# Fitting a minibinder to the strand of a DUF3846 domain

An arginine stands out from a strand near the C-terminus of the target, a DUF3846 domain-containing protein from Sulfobacillus. A 69-residue minibinder meets it with a helix and lays its own first strand alongside. Every structure and every effect on binding described here comes from computation, not experiment.

Target sequence: MRVVIANPGKRAYVADIDPGLESMQRVVGGLIELWAVDGAAHFLCNEEGRLIGLPLNRFVTLSDGTVWDIYGPILVVGGNAEDGTFTSLPEAEAMRWVSQLNRSILRKVSI

Starting binder: QTEEEDKKIDKLIIEAIKNGESKEELSMKIFELLGIPESERKNYVMPFIIIVKDEDGEEYEEKLKYKIN

The predicted pose of the binder on its target:
Amino acid sequence: MRVVIANPGKRAYVADIDPGLESMQRVVGGLIELWAVDGAAHFLCNEEGRLIGLPLNRFVTLSDGTVWDIYGPILVVGGNAEDGTFTSLPEAEAMRWVSQLNRSILRKVSI
Amino acid sequence: QTEEEDKKIDKLIIEAIKNGESKEELSMKIFELLGIPESERKNYVMPFIIIVKDEDGEEYEEKLKYKIN
């Protein structure tokens, strides 16, 4: 299924992964959390990312202007959260979110 | 952006924090460094965070989102 993957400090990209929970869990490195839905885009991350010390990835701004602090890998899929189904992200949405996620790569500055 | 420009941006951010510069003062320095036209400045976003150490050497993050709008 077509997805968007954004790892901390890296450019977002379109990928094709096997459908199902196990492949999505491998992408995020643990149990998945659905933290936002924006049109066809369903946003997943590691459920325990802050607890296990995964790095801050970036601030994601949704269409309504809401901003989310996401730790660890970001996985964007299609589907219907009410049905609990995750499917391929439509190509137009995948390209839109790749572009937006690439504009928000986080700079870390040490003092 | 070149590696040289990235170093200059980081230096500007570090100096702004050390000197207590306003968000507006830092913004103008970054716009001038990168040659950002005034028409694009309202939509310019450069998200960053600061890594600091406390008295015990423990690191913590201060989240700063650099945006003019």

That arginine is the target's R107, which forms salt bridges with the binder's D6 and D10. All edits are made in the binder, each mutant building on the best design so far.

## The paired strands and the first helix

The first mutant combines G35N, at a loop glycine with no steady target contact, and F48H, at a strand residue lying against the target's R107. Predicted binding worsens. The model cannot place this mutant reliably, so its contacts cannot tell us which edit matters.

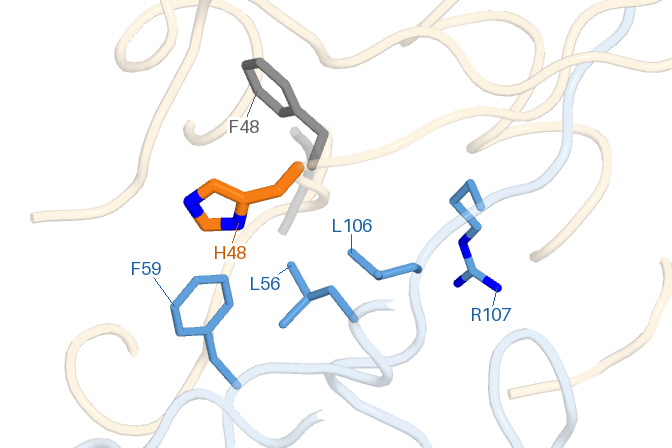
F48H near the target's L56, F59, L106 and R107, with the old side chain gray, the new one orange and target residues blue. Only one of the repeated predictions is pictured each time, with dashes for its possible hydrogen bonds; the text follows the consensus of the predictions, so the two can differ.

Next, F48V is paired with I49K. Beside F48, I49 nestles among the target's L56, F59, L106 and K108, and hydrogen-bonds through its backbone to R107 and V109. Modelled binding comes out weaker than for the starting design. No dependable pose emerges. A lysine may suit this greasy patch poorly, though F48V could also contribute.

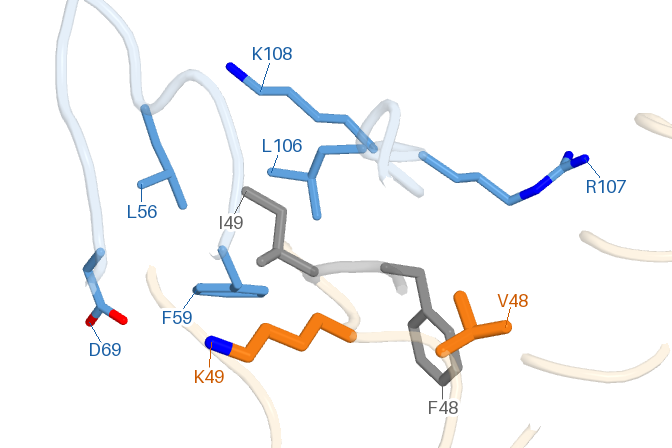
I49K and F48V laid onto the earlier pose, near the target's L56, F59, L106 and K108.

D6Q and V52I alter an aspartate that bridges to the target's R107 and a valine that touches its I111. Versus the starting design, this mutant is predicted to be the weaker binder. Its placement is uncertain. Glutamine cannot form a salt bridge, which is a possible but unproven cause.

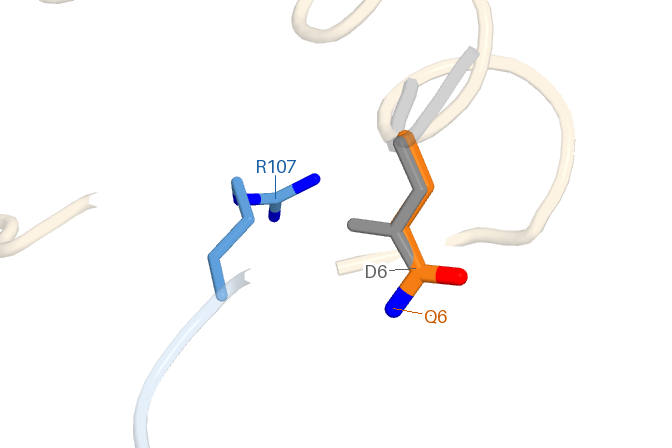
D6Q laid onto the earlier pose, beside the target's R107.

I50V removes one methyl group from a side chain resting against the target's I111. The mutant is expected to lose affinity. Again the pose is unreliable, but this edit stands alone, suggesting that the full isoleucine helps the contact or the binder's own fold.

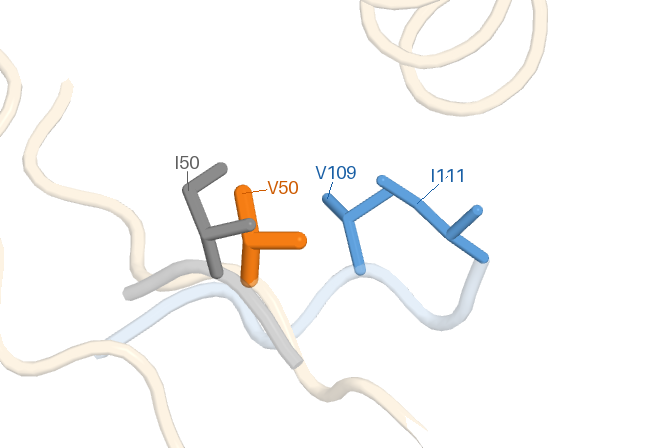
I50V beside the target's V109 and I111.

## Along the binder's first strand

N43D changes a residue in the third helix with no steady target contact. With it comes P47Y, at a proline that touches the target's S104 and makes a backbone hydrogen bond with R107. Computed binding improves, and both edits are carried forward.

D43 forms a salt bridge with the target's R103, which the binder's Y44 now touches too. Y47 lies against the target's F59 and bonds through its backbone to I105 as well as R107. Proline lacks an amide hydrogen, so replacing it plausibly extends the strand pairing, although the new charge pair may share the credit.

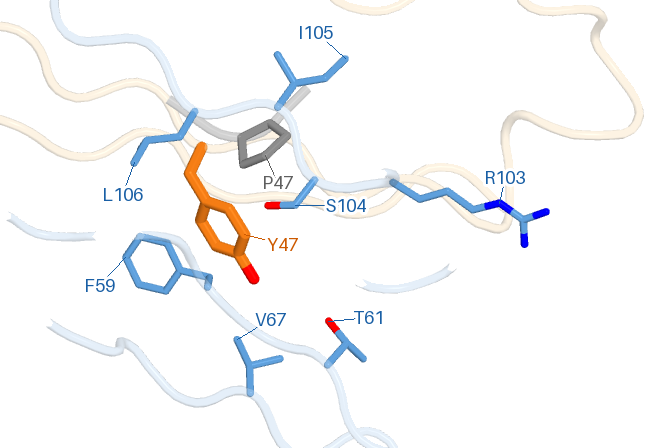
P47Y among the target's F59, S104, I105 and L106.

I49V shortens a residue that, in this design, touches the target's K108 and pairs with the backbone of R107 and V109. Predicted binding comes out about equal to that of the best design so far, and the edit is not kept. Valine preserves those contacts, though the binder's F48 slips off R107. Both side chains are β-branched and suit strands, which may explain the tolerance.

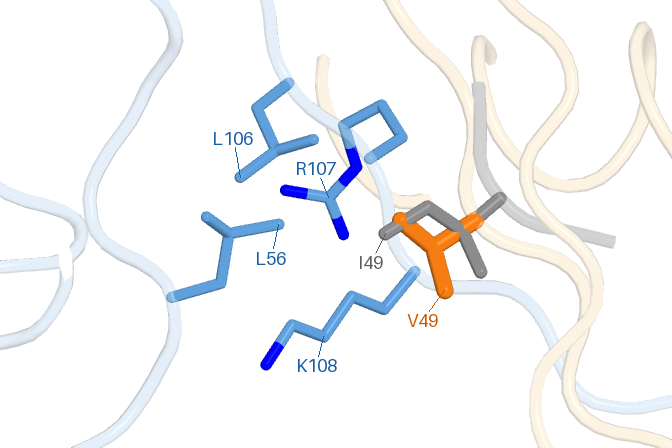
I49V near the target's L56, L106, R107 and K108.

I51Y replaces an isoleucine that contacts the target's K108, V109 and S110 and makes backbone bonds with V109 and I111. Versus the best design so far, this mutant is modelled as the stronger binder, so Y51 is carried forward. It retains the backbone bonds and lies against K108 and S110, while the binder's E61 loses a salt bridge to K108. The ring may cover the lysine's hydrocarbon stem well, but the contacts offer no clear explanation.

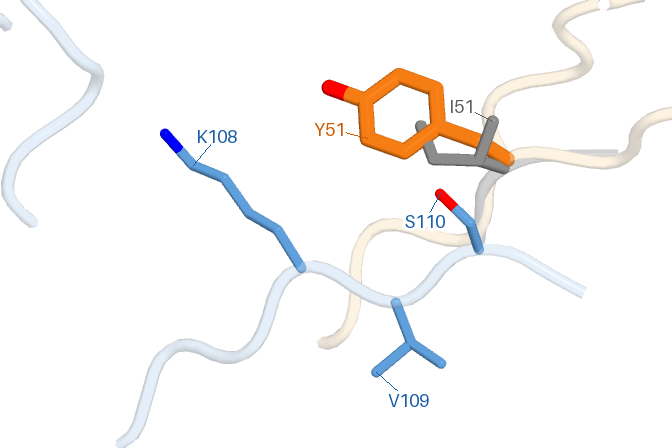
I51Y beside the target's K108, V109 and S110.

I49V returns, this time with D6S. Here I49 touches the target's L106, and D6 leans on R107 while pairing with its charge. The mutant is predicted to lose affinity. V49 keeps its backbone bonds and touches the target's F59, while S6 offers R107 a neutral hydrogen bond. Since I49V was tolerated in the preceding design, the missing salt bridge is the likelier cause.

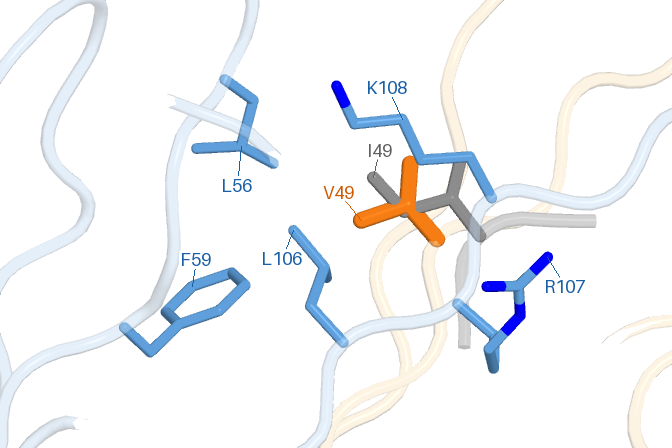
I49V among the target's L56, F59, L106, R107 and K108.

F48A and Y51T remove aromatic rings, one against the target's R107 and the other against K108 and S110. Predicted binding improves greatly, and this becomes the best design so far.

A48 only grazes R107, and T51 keeps just the backbone bonds to V109 and I111. New contacts appear along the strand, as the binder's V45, I49 and K53 meet the target's S104, L56 and S110, respectively. Less bulk may let the strands settle together, though neither edit is tested alone.

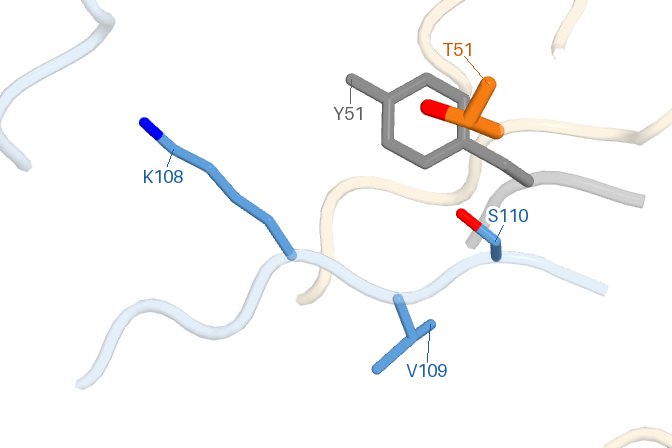
Y51T beside the target's K108, V109 and S110.

Y47N replaces the tyrosine against the target's F59, while V52I enlarges a valine that now only brushes I111. Modelled binding comes out far weaker than for the best design so far. There is no trustworthy pose to inspect. Asparagine would cover a phenyl ring poorly, but the second edit clouds that inference.

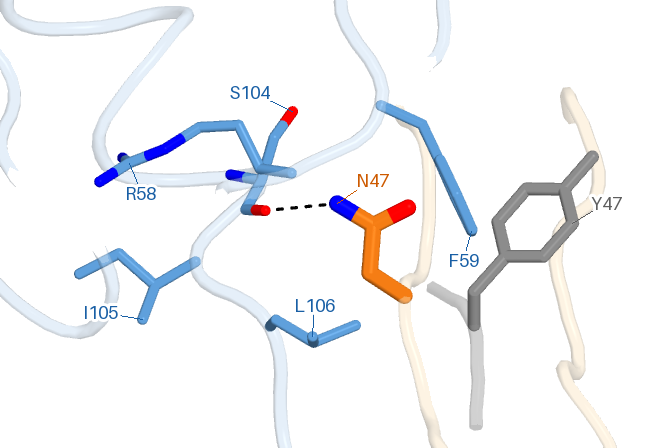
Y47N near the target's R58, F59, I105 and L106.

Y47V changes the same tyrosine, together with T51L at the threonine paired with the target's V109 and I111. Versus the best design so far, this mutant is predicted to be a much weaker binder. The backbone bonds at both positions survive. V47 touches the target's F59 and L106, and L51 touches K108 and V109. However, the contacts just gained by the binder's V45, I49 and K53 disappear, suggesting that the strand sits less snugly.

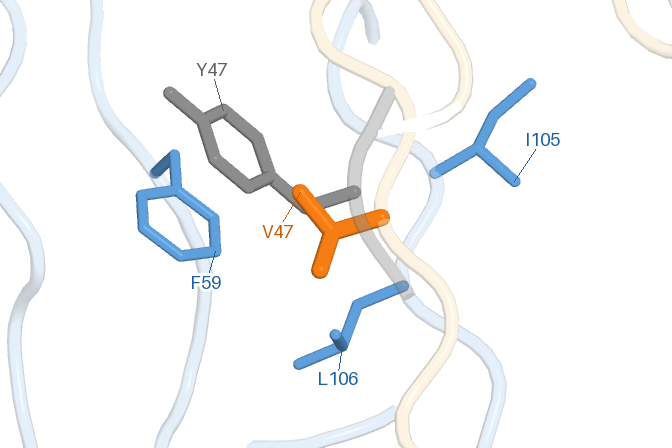
Y47V beside the target's F59, I105 and L106.

## The strand and its neighbours

T51I restores the original isoleucine at that backbone-paired position, and K63E reverses the charge of a loop residue that now has no steady target contact. The mutant is expected to keep roughly the same affinity, and neither edit is adopted. I51 maintains the pairing and touches the target's K108, while E63 finds no lasting partner. Threonine thus seems dispensable, hinting that F48A contributed much of the earlier gain.

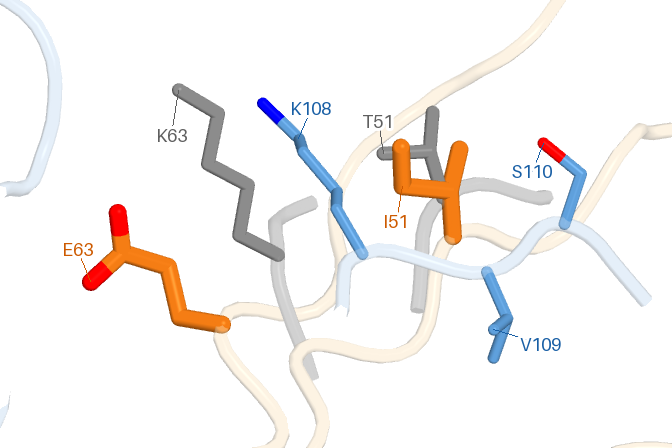
T51I and K63E, with the target's K108, V109 and S110.

Y47P and T51I restore starting residues where the binder's backbone pairs with the target's I105 and R107, and with V109 and I111. Computed binding worsens sharply. The model finds no convincing placement. Because I51 was just tolerated, suspicion falls on proline, which lacks both the aromatic ring and a backbone hydrogen-bond donor.

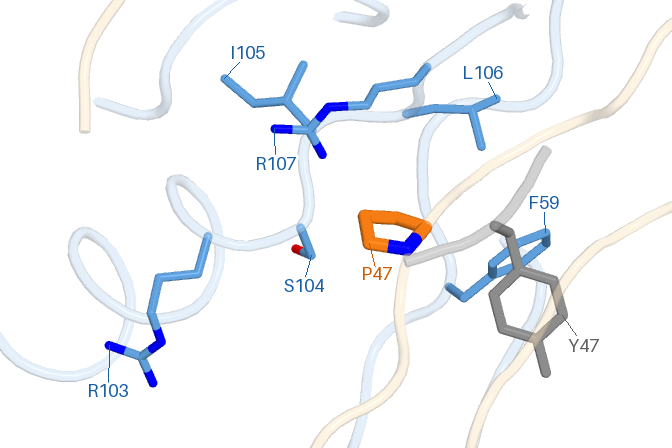
Y47P near the target's F59, S104, I105 and R107.

I50D puts a carboxylate where isoleucine rests against the target's I111. Predicted binding comes out far weaker than for the best design so far. D50 still touches I111 and hydrogen-bonds to its backbone, but the binder's T51 and K53 lose their backbone bonds to that residue, and K53 leaves the target's S110. The end of the pairing appears to fray. Together with I50V, this suggests a need for a sizeable hydrophobic side chain.

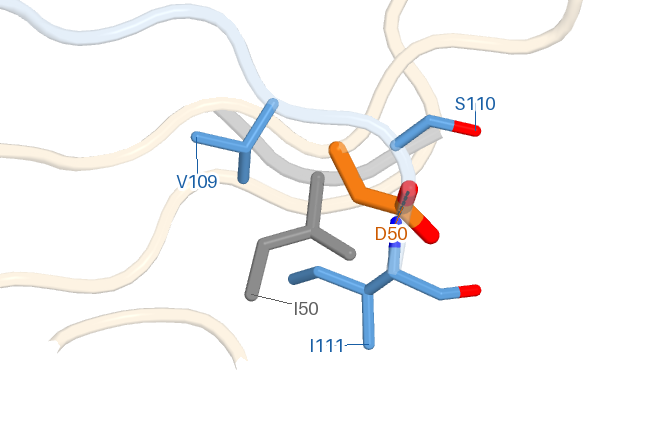
I50D beside the target's V109, S110 and I111.

D10Y replaces a helix aspartate that bridges to the target's R107 and touches V109. Its companion, K65S, removes a second-strand lysine that touches the target's F59 and bridges to D69, albeit near the like-charged R50. Versus the best design so far, this mutant is modelled as a far weaker binder. Its pose is unresolved. Each edit removes a salt bridge, so either could be responsible.

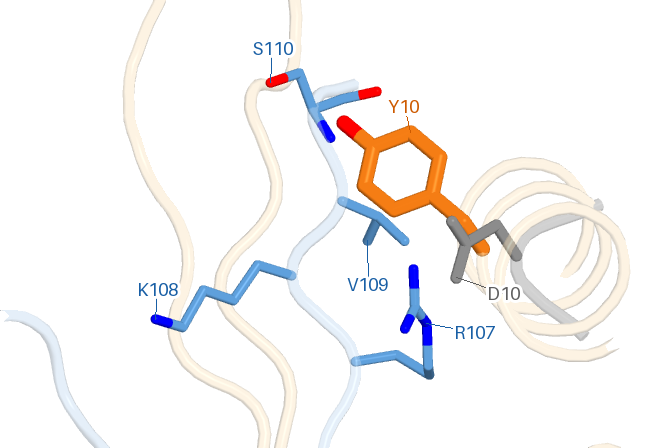
D10Y laid onto the earlier pose, near the target's R107 and V109.

Y47I alone swaps the ring against the target's F59 for a branched aliphatic group. The mutant is predicted to lose a great deal of affinity. I47 keeps the backbone bonds and touches the target's F59 and L106, yet the binder's I14, V45 and I49 lose contact with the target's V109, S104 and L56, respectively. As with valine here, hydrophobicity and backbone pairing seem insufficient without tyrosine's shape.

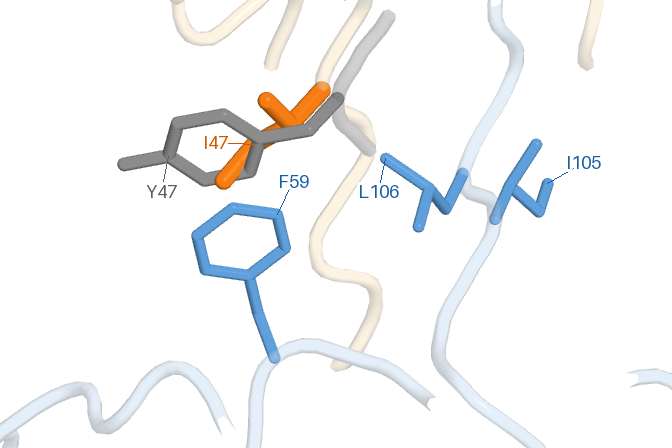
Y47I beside the target's F59, I105 and L106.

## The whole interface

The best design overall carries N43D, P47Y, F48A and I51T relative to the start. It is predicted to bind far better, with a confidently modelled interface.

Final binder: QTEEEDKKIDKLIIEAIKNGESKEELSMKIFELLGIPESERKDYVMYAIITVKDEDGEEYEEKLKYKIN

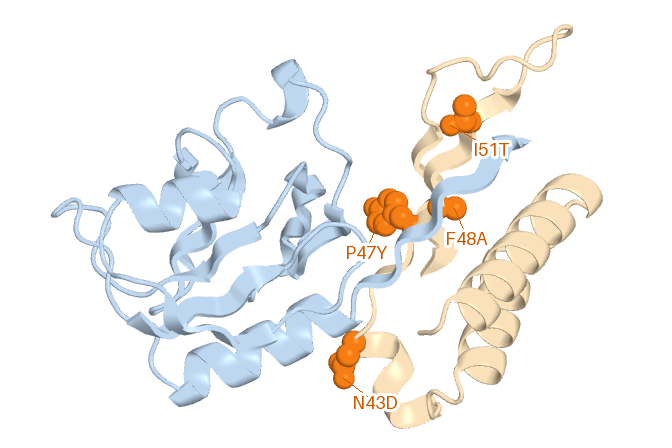
The final complex, with the target pale blue, the binder pale orange and side chains that differ from the start as orange spheres.

The predictions favor a binder strand, from V45 to K53, that pairs with the target's backbone from R103 to I111. They prefer tyrosine at binder position 47 against the target's F59, a branched hydrophobic residue at 49 by L56 and L106, and isoleucine at 50 against I111. Alanine at 48 accompanies the largest gain, while 51 appears to accept several side chains.

Around the strand, the favored design sets the binder's D6 and D10 against the target's R107, D43 against R103, and K65 against D69. Isoleucines of its first helix cover the target's R107, V109 and I111.

The clearest things to avoid are trading the tyrosine at binder position 47 for isoleucine and shrinking or charging position 50. With less certainty, since those edits came in pairs, the predictions also disfavor proline, valine or asparagine at 47, lysine at 49, and removing the charges at 6, 10 or 65.